# Designing a minibinder against a putative RNA methyltransferase

The surface this binder covers is a β-strand flanked by helices and loops, with nonpolar patches among charged side chains. It belongs to a putative 23S rRNA (guanine-N1)-methyltransferase from Actinomycetes, possibly just one domain of it. All structures and outcomes here are computed, not measured, with each predicted complex judged at its interface.

Target sequence: MLSDAVPSLRCPVCRGPFGLSGAAPLSLVCVAGHSFDAAKQGYFNLLTGKGTVFEADTAEMVAARDDFLGAGHYAPLAEAIAEEAAPVLSVPGSLVLDSGTGTGHYLRTVLERTPAAAIGIDISKFALRRAARLNPGAVNLVWDIWRPLPIADHSVDAIIVVFAPRNPRNSPASCVQAAG

Starting 65-residue minibinder: MSELLKNKKIFIDIQPVMDEDGPSLPIDVESNGKDDKKIREKLEKKADKIEDPIKKYPKFFLKKR

Co-folded model of the target and the binder:
């Protein structure tokens, strides 16, 4: 359920916790009163006041990618990701983050097999309007991963980054080398 | 270590890399279990099954920043 991921969200203005408010549209409202309405399609844009200097894919490229993925050409990989994450995400109350979720294809495959709550992040609103339709139970956020994520520390059980840019601050790779 | 992960449960990262023979898909896995290498190898085998679509259509896999 969309509400299951909300306790893990943090306001991009004040870092305070969010609650859901309203109906049609739903809004994320933090304890300091900062408010973000869901778009008609169901995603939340947490970027405030500024455009981004990063160029997102065009609406046409997003549509072509969505058609390509929906045809199942990558189903073996998507299914394997979901299978390997399922032990972690089959625990009640678990949460998955899909960083660079795009149109939500890989996240959809995870959610078909697990009861996990979900957050999908992408810079492209064109992609996220499709992700919101595909994964209406996920919190789908327009966000720039090069800025601190609007997500509480230590709140996520699984992170997937599939064919998407990675900010090293969000990656455990440097910590894994030290631990392993 | 990612500050987002609760108890280091699982992180899966699949990144395209362009080389002289075309794109490849390095895969990183970190989990709380003993089997990070086994998981990575399973995912690599499935990525091999989609290698031809990746080589034919690399732009569908390279998201802009």
């Amino acid at each position: 359920m969309l509400s299951d991921a909300v306790p893990s969200l943090r306001c991009p203005v004040c870092r305070g916790p969010f609650g859901l408010s309203g109906a049609a549209p739903l809004s994320l409202v933090c304890v300091a009163g900062h408010s973000f309405d869901a778009a008609k399609q169901g995603y939340f844009n947490l970027l405030t006041g500024k455009g981004t200097v990063f160029e997102a894919d065009t609406a046409e490229m997003v549509a072509a990618r969505d058609d390509f993925l929906g045809a199942g050409h990558y189903a073996p990989l998507a299914e394997a990701i979901a299978e390997e994450a399922a032990p972690v995400l089959s625990v009640p109350g678990s949460l998955v983050l899909d960083s660079g979720t795009g149109t939500g294809h890989y996240l959809r495959t995870v959610l078909e097999r697990t009861p996990a709550a979900a957050i999908g992040i992408d810079i492209s609103k064109f992609a996220l309007r499709r992700a919101a339709r595909l994964n209406p139970g996920a919190v789908n956020l327009v966000w720039d991963i090069w800025r601190p994520l609007p997500i509480a520390d230590h709140s996520v059980d699984a992170i997937i980054v599939v064919f998407a840019p990675r900010n090293p601050r969000n990656s455990p790779a440097s910590c894994v080398q030290a631990a392993g | 270590m990612s500050e987002l992960l609760k108890n280091k449960k699982i992180f899966i990262d699949i990144q395209p890399v362009m080389d002289e023979d075309g794109p490849s898909l390095p895969i990183d896995v970190e989990s709380n279990g003993k089997d990070d290498k086994k998981i990575r190898e399973k995912l690599e085998k499935k990525a091999d099954k989609i290698e031809d679509p990746i080589k034919k259509y690399p732009k569908f896999f390279l998201k802009k920043r």

Substitutions always refer to the binder. Each candidate is built on the running best, initially the starting design, and compared with it.

## Candidate 1

Problem: What do Ile12Lys and Asp13Tyr do to the binder's first strand?

Solution: Predicted affinity falls sharply, and both are dropped. Ile12 originally makes backbone hydrogen bonds with target Ile159 and Val161, while Asp13 forms a salt bridge with target Arg166. The candidate cannot be placed reliably, so its contacts are unknown. Adding charge beside a nonpolar surface or losing the salt bridge could be responsible.

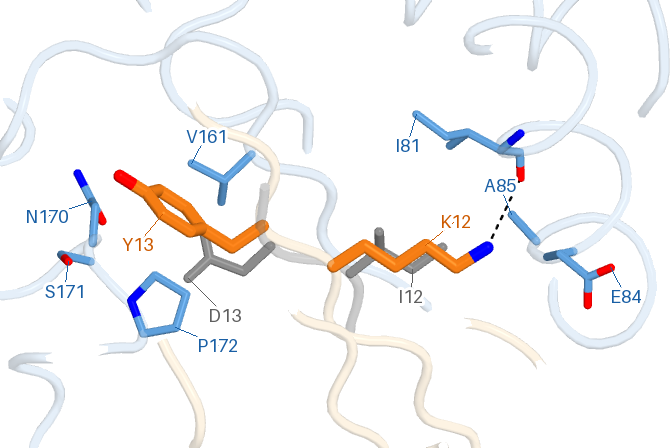
Ile12Lys and Asp13Tyr near target Ile81 and Val161, with old side chains gray, new ones orange and target residues blue. Here and below, any dashes link polar atoms that lie close in one sampled model; the text follows the consensus of the predictions, so the two can differ.

## Candidate 2

Problem: How does Lys63Ile, in the C-terminal loop, compare?

Solution: It ranks about the same and is not kept. A salt bridge with target Asp122 gives way to nonpolar contact with target Ala164 and Pro165, apparently an even trade.

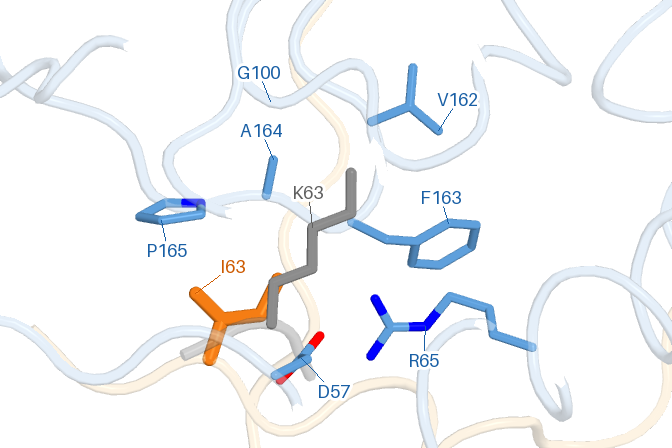
Lys63Ile with target Ala164 and Pro165.

## Candidate 3

Problem: What follows from Phe60Ile in the same loop?

Solution: The predicted effect is neutral, so Phe60 stays. Isoleucine loses target Ala64 but rests against target Arg65 and Phe68, keeping the backbone hydrogen bond to Arg65. An aromatic ring seems optional here.

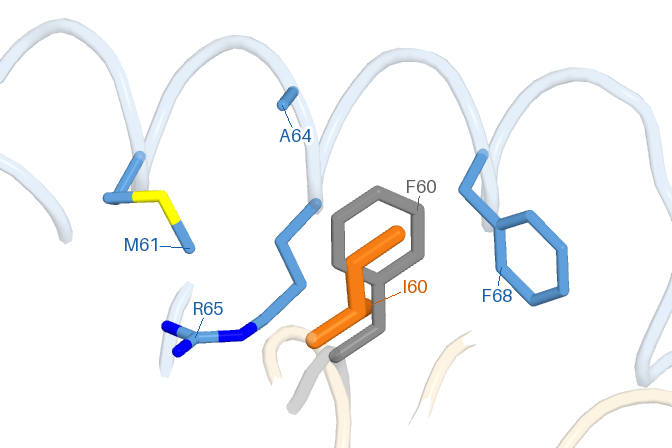
Phe60Ile beside target Ala64, Arg65 and Phe68.

## Candidate 4

Problem: How do Met1Trp and Glu3Lys in the N-terminal loop fare with Ile10Glu in the first strand?

Solution: The candidate is far inferior by the score and is discarded. Trp1 leaves target Cys175 for a broad patch including Leu97, Leu149 and Ile159, and Lys3 turns like-charge proximity to target Asp153 into a salt bridge. However, Glu10 brings a charge against nonpolar target Val88 and Ala158, close to acidic Glu84. That mismatch may outweigh the gains, though no substitution is isolated.

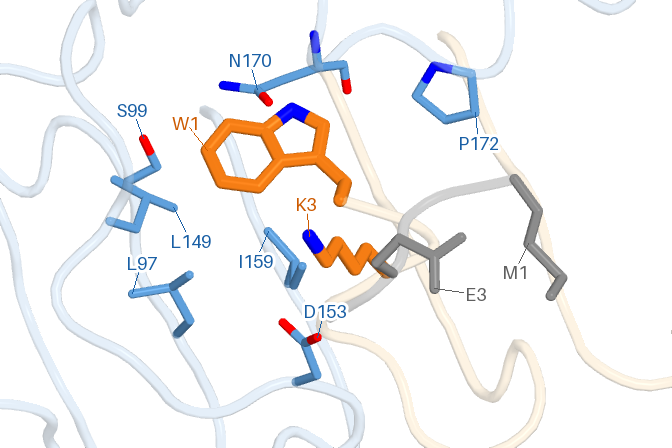
Met1Trp and Glu3Lys near target Leu97, Leu149 and Asp153, with the old binder laid onto the new pose.

## Candidate 5

Problem: What comes of Leu4Glu in the N-terminal loop, Phe11His in the first strand and Pro53Gln in the helix?

Solution: The ranking holds level, and none is retained. Position 4 loses target Ile151 and its backbone hydrogen bonds. His11 keeps target Ile159 but gives up Val161, Ser171 and Pro172. Gln53 gains a hydrogen bond to target His73, which may offset those losses.

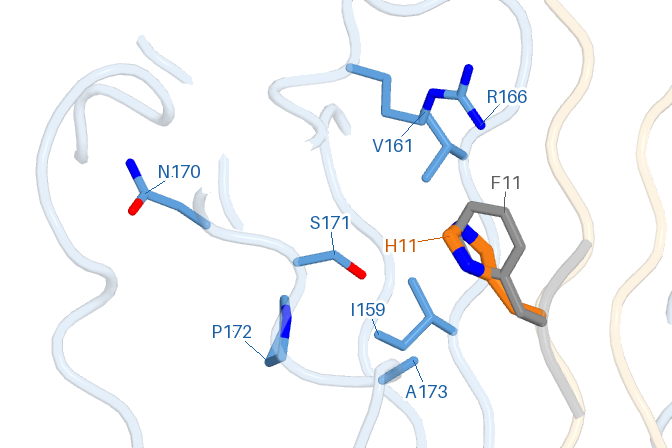
Phe11His near target Ile159, Val161 and Pro172.

## Candidate 6

Problem: What does Glu3Ile alone do in the N-terminal loop?

Solution: Predicted affinity is essentially unchanged, so Glu3 remains. Isoleucine removes the like charge beside target Asp153 and preserves backbone hydrogen bonding with target His154. That repulsion apparently costs little.

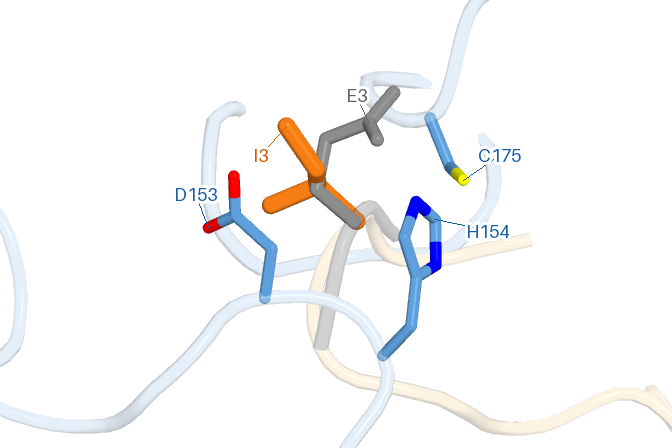
Glu3Ile beside target Asp153 and His154.

## Candidate 7

Problem: How do the loop substitutions Glu3Gly and Lys6Glu combine with Ile12Ala in the first strand?

Solution: They underperform badly in silico and are dropped. Gly3 no longer holds target His154, and Glu6 loses both the salt bridge with target Asp157 and backbone pairing with Val156. Ala12 keeps its backbone bonds but offers less nonpolar bulk. Charge reversal, a looser loop and poorer filling could all contribute.

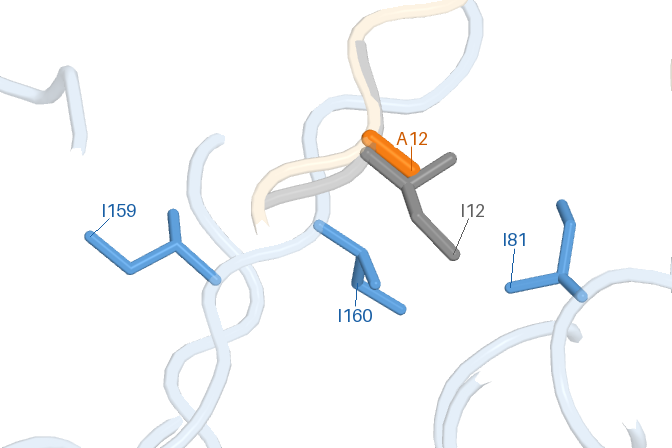
Ile12Ala near target Ile81, Ile159 and Ile160.

## Candidate 8

Problem: What happens with Lys9Gly just before the first strand, Gln15Trp within it and Lys42Arg in the helix?

Solution: The predicted effect is positive, and this becomes the running best. Trp15 trades a hydrogen bond to the backbone of target Ala164 for packing against Phe163 and Ala164. Arg42 preserves the salt bridge with target Glu84, while Gly9 gives up target Val88 and a salt bridge with Asp157. The large indole ring may supply the gain, but the substitutions cannot be separated.

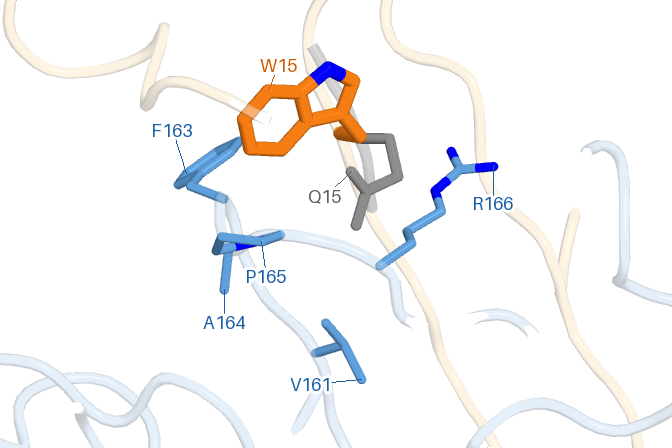
Gln15Trp beside target Phe163, Ala164 and Arg166.

## Candidate 9

Problem: What is the effect of Pro26Val in the second strand?

Solution: It ranks better and joins the running best. Neither residue steadily touches the target, so direct contacts do not explain this. Valine suits β-strands better than proline and may adjust the fold. Binder Trp15 shifts from target Phe163 and Ala164 to Arg166, and binder Ile50 gains target Pro76.

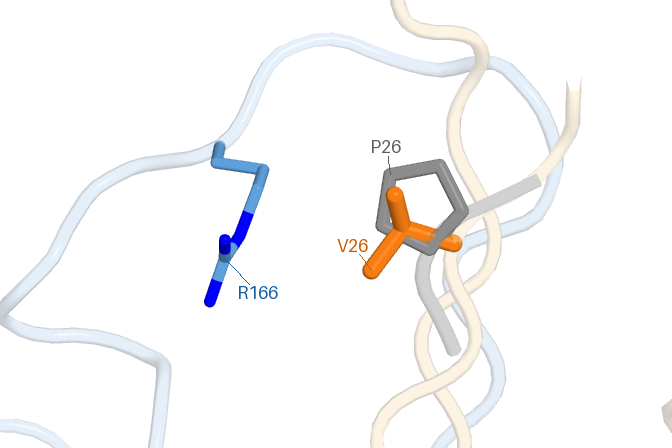
Pro26Val with target Arg166.

## Candidate 10

Problem: How do Glu30Ile in the second strand and Lys64Asn in the C-terminal loop perform?

Solution: They tie with the running best by the score and are not kept. Ile30 touches target Pro172 just as glutamate does. Asn64 loses lysine's contact with target Asp57 and finds no steady replacement in this pose.

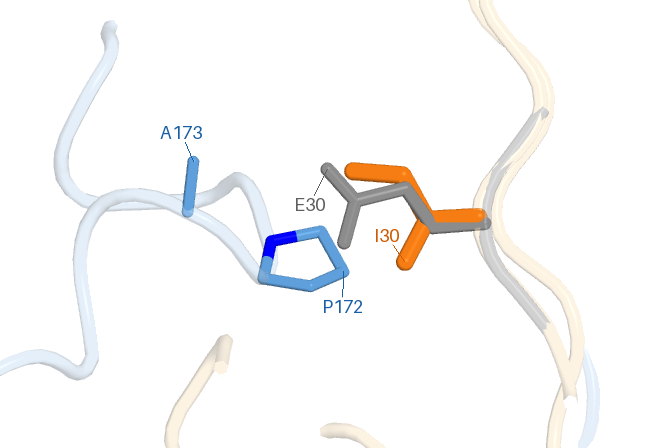
Glu30Ile beside target Pro172 and Ala173.

## Candidate 11

Problem: What do Arg42His, Leu43Met and Ile50Pro do to the helix?

Solution: Predicted affinity falls, and all are dropped. His42 replaces the salt bridge to target Glu84 with a hydrogen bond, while Met43 keeps leucine's partners. Pro50 loses target Tyr74, Pro76 and Leu77, and binder Ile54 also leaves Tyr74. Proline cannot donate a helical backbone hydrogen bond, so distortion may add to the lost packing and charge pairing.

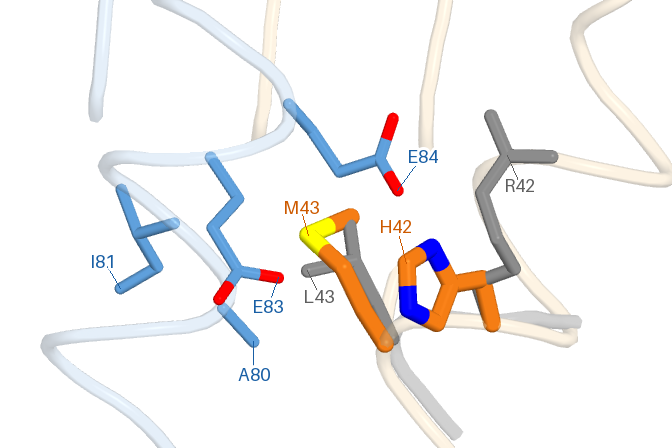
Arg42His and Leu43Met near target Ala80, Ile81 and Glu84.

## Candidate 12

Problem: Where do Pro16Ala in the first strand and Ser24His in the second leave the design?

Solution: It ranks much as before, and neither is adopted. Position 16 only grazes target Phe163 with either side chain, and position 24 has no steady partner, which fits the flat result.

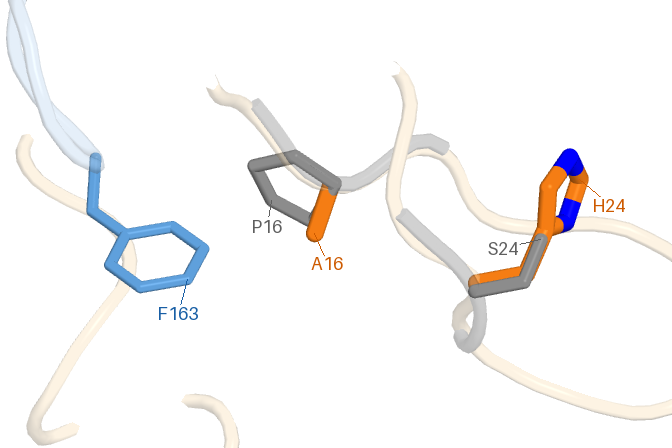
Pro16Ala and Ser24His with target Phe163.

## Candidate 13

Problem: What results from Leu5Phe and Phe60Tyr, in the two terminal loops?

Solution: There is no clear difference in silico, so both are set aside. Phe5 adds target Asp157 and Pro172 to its contacts, but binder Lys6 loses packing against Val156 and Asp157. Tyr60 keeps target Ala64 and Phe68 while losing Met61 and the hydrogen bond to Arg65. Gains and losses may cancel.

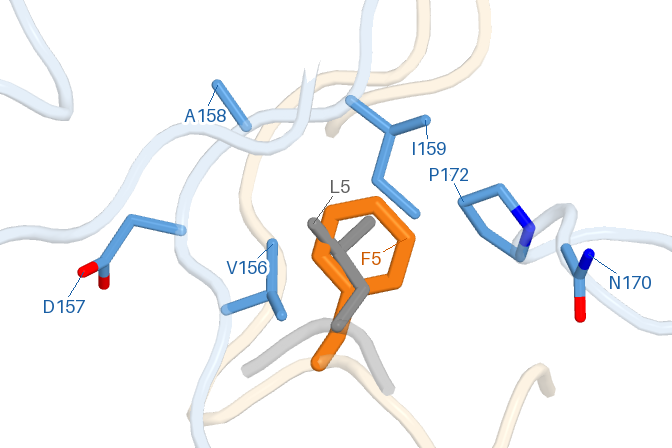
Leu5Phe near target Asp157, Ile159 and Pro172.

## Candidate 14

Problem: How do Ile12Thr in the first strand and Glu30Asp in the second compare?

Solution: The pair is inferior by the score and is discarded. Thr12 keeps the backbone bonds and Asp30 still meets target Pro172, but binder Ile50 and Ile54 lose target Pro76 and Tyr74, respectively. Lysine, alanine and threonine at position 12 all accompany setbacks, suggesting a need for nonpolar bulk, although none is tested alone.

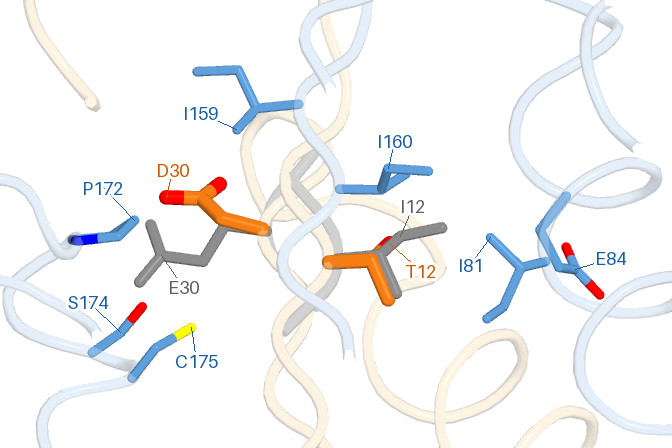
Ile12Thr and Glu30Asp near target Ile81, Ile160 and Pro172.

## Candidate 15

Problem: What do Ser2Pro and Arg65Asn do at the binder's ends?

Solution: Predicted affinity holds steady, and neither is carried forward. Pro2 exchanges a hydrogen bond to the backbone of target Asn170 for contact with Pro172. Binder Arg65 only brushes the target in the running best, so asparagine has little to lose.

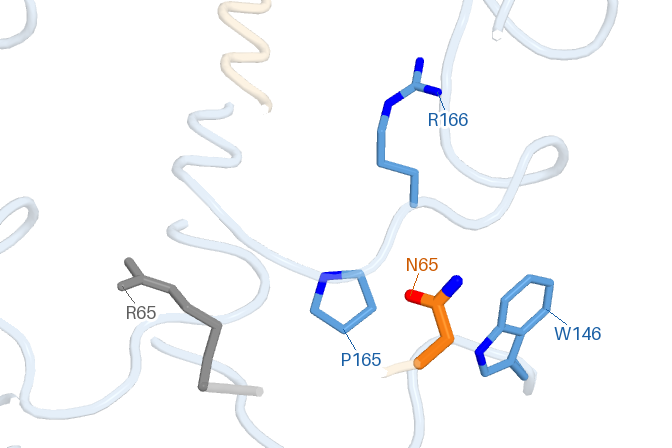
Arg65Asn near target Trp146, Pro165 and Arg166, with the old binder laid onto the new pose.

## Candidate 16

Problem: How does Lys46Gly in the helix fare together with Lys64Asn in the C-terminal loop?

Solution: The pair outperforms the running best in silico and replaces it. Gly46 largely withdraws from target Ala80. Asn64 leaves target Asp57, settles among Phe68, Leu69, Tyr74 and Phe163, and makes a backbone hydrogen bond to Tyr106. Candidate 10 carries Lys64Asn without these contacts or any gain, so the benefit seems to depend on context, perhaps a repositioning allowed by Gly46.

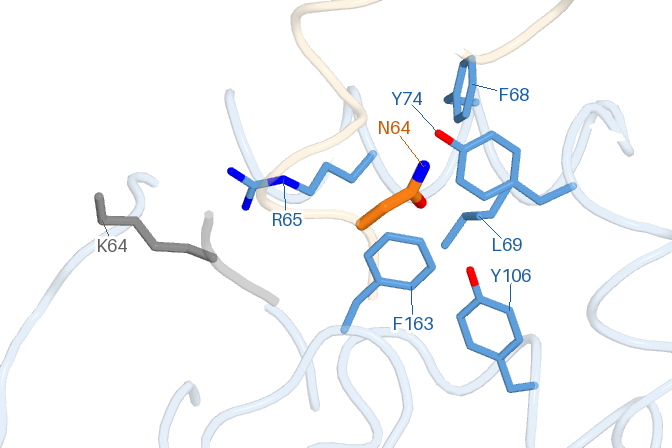
Lys64Asn among target Phe68, Leu69, Tyr74, Tyr106 and Phe163, with the old binder laid onto the new pose.

## The resulting design

Candidate 16 is the overall best, carrying Lys9Gly, Gln15Trp, Pro26Val, Lys42Arg, Lys46Gly and Lys64Asn. It ranks far better than the start, and its interface is predicted with confidence.

Final sequence: MSELLKNKGIFIDIWPVMDEDGPSLVIDVESNGKDDKKIRERLEKGADKIEDPIKKYPKFFLKNR

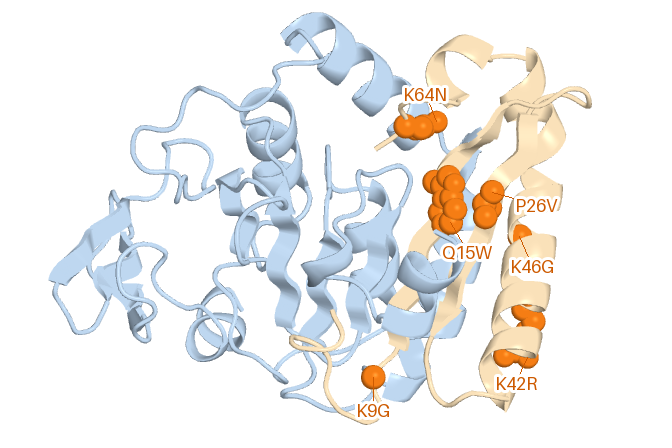
The final complex, with the target pale blue, the binder pale orange and side chains that differ from the start as orange spheres.

## What this target wants

The predictions favor a binder strand, positions 10 to 14, paired through its backbone with target Asp157 to Phe163. They favor nonpolar side chains at binder positions 10, 12 and 14, with Asp13 facing target Arg166. Tryptophan at 15 and valine at 26 belong to the best design, though only valine's benefit is isolated.

Along the binder helix, the models favor a positive charge at 42 for target Glu84, and nonpolar residues at 43 and 50 for the patch from target Tyr74 to Ile81. In the loops, they favor Lys6 opposite target Asp157, a sizeable hydrophobic residue at 60 against target Phe68, and, alongside Gly46, Asn64 among the target's aromatic rings.

The predictions argue against acidic residues at binder positions 6 and 10, small or polar ones at 12, tyrosine at 13 and proline at 50. Each warning comes from combined substitutions, so it marks a suspect without proving a cause.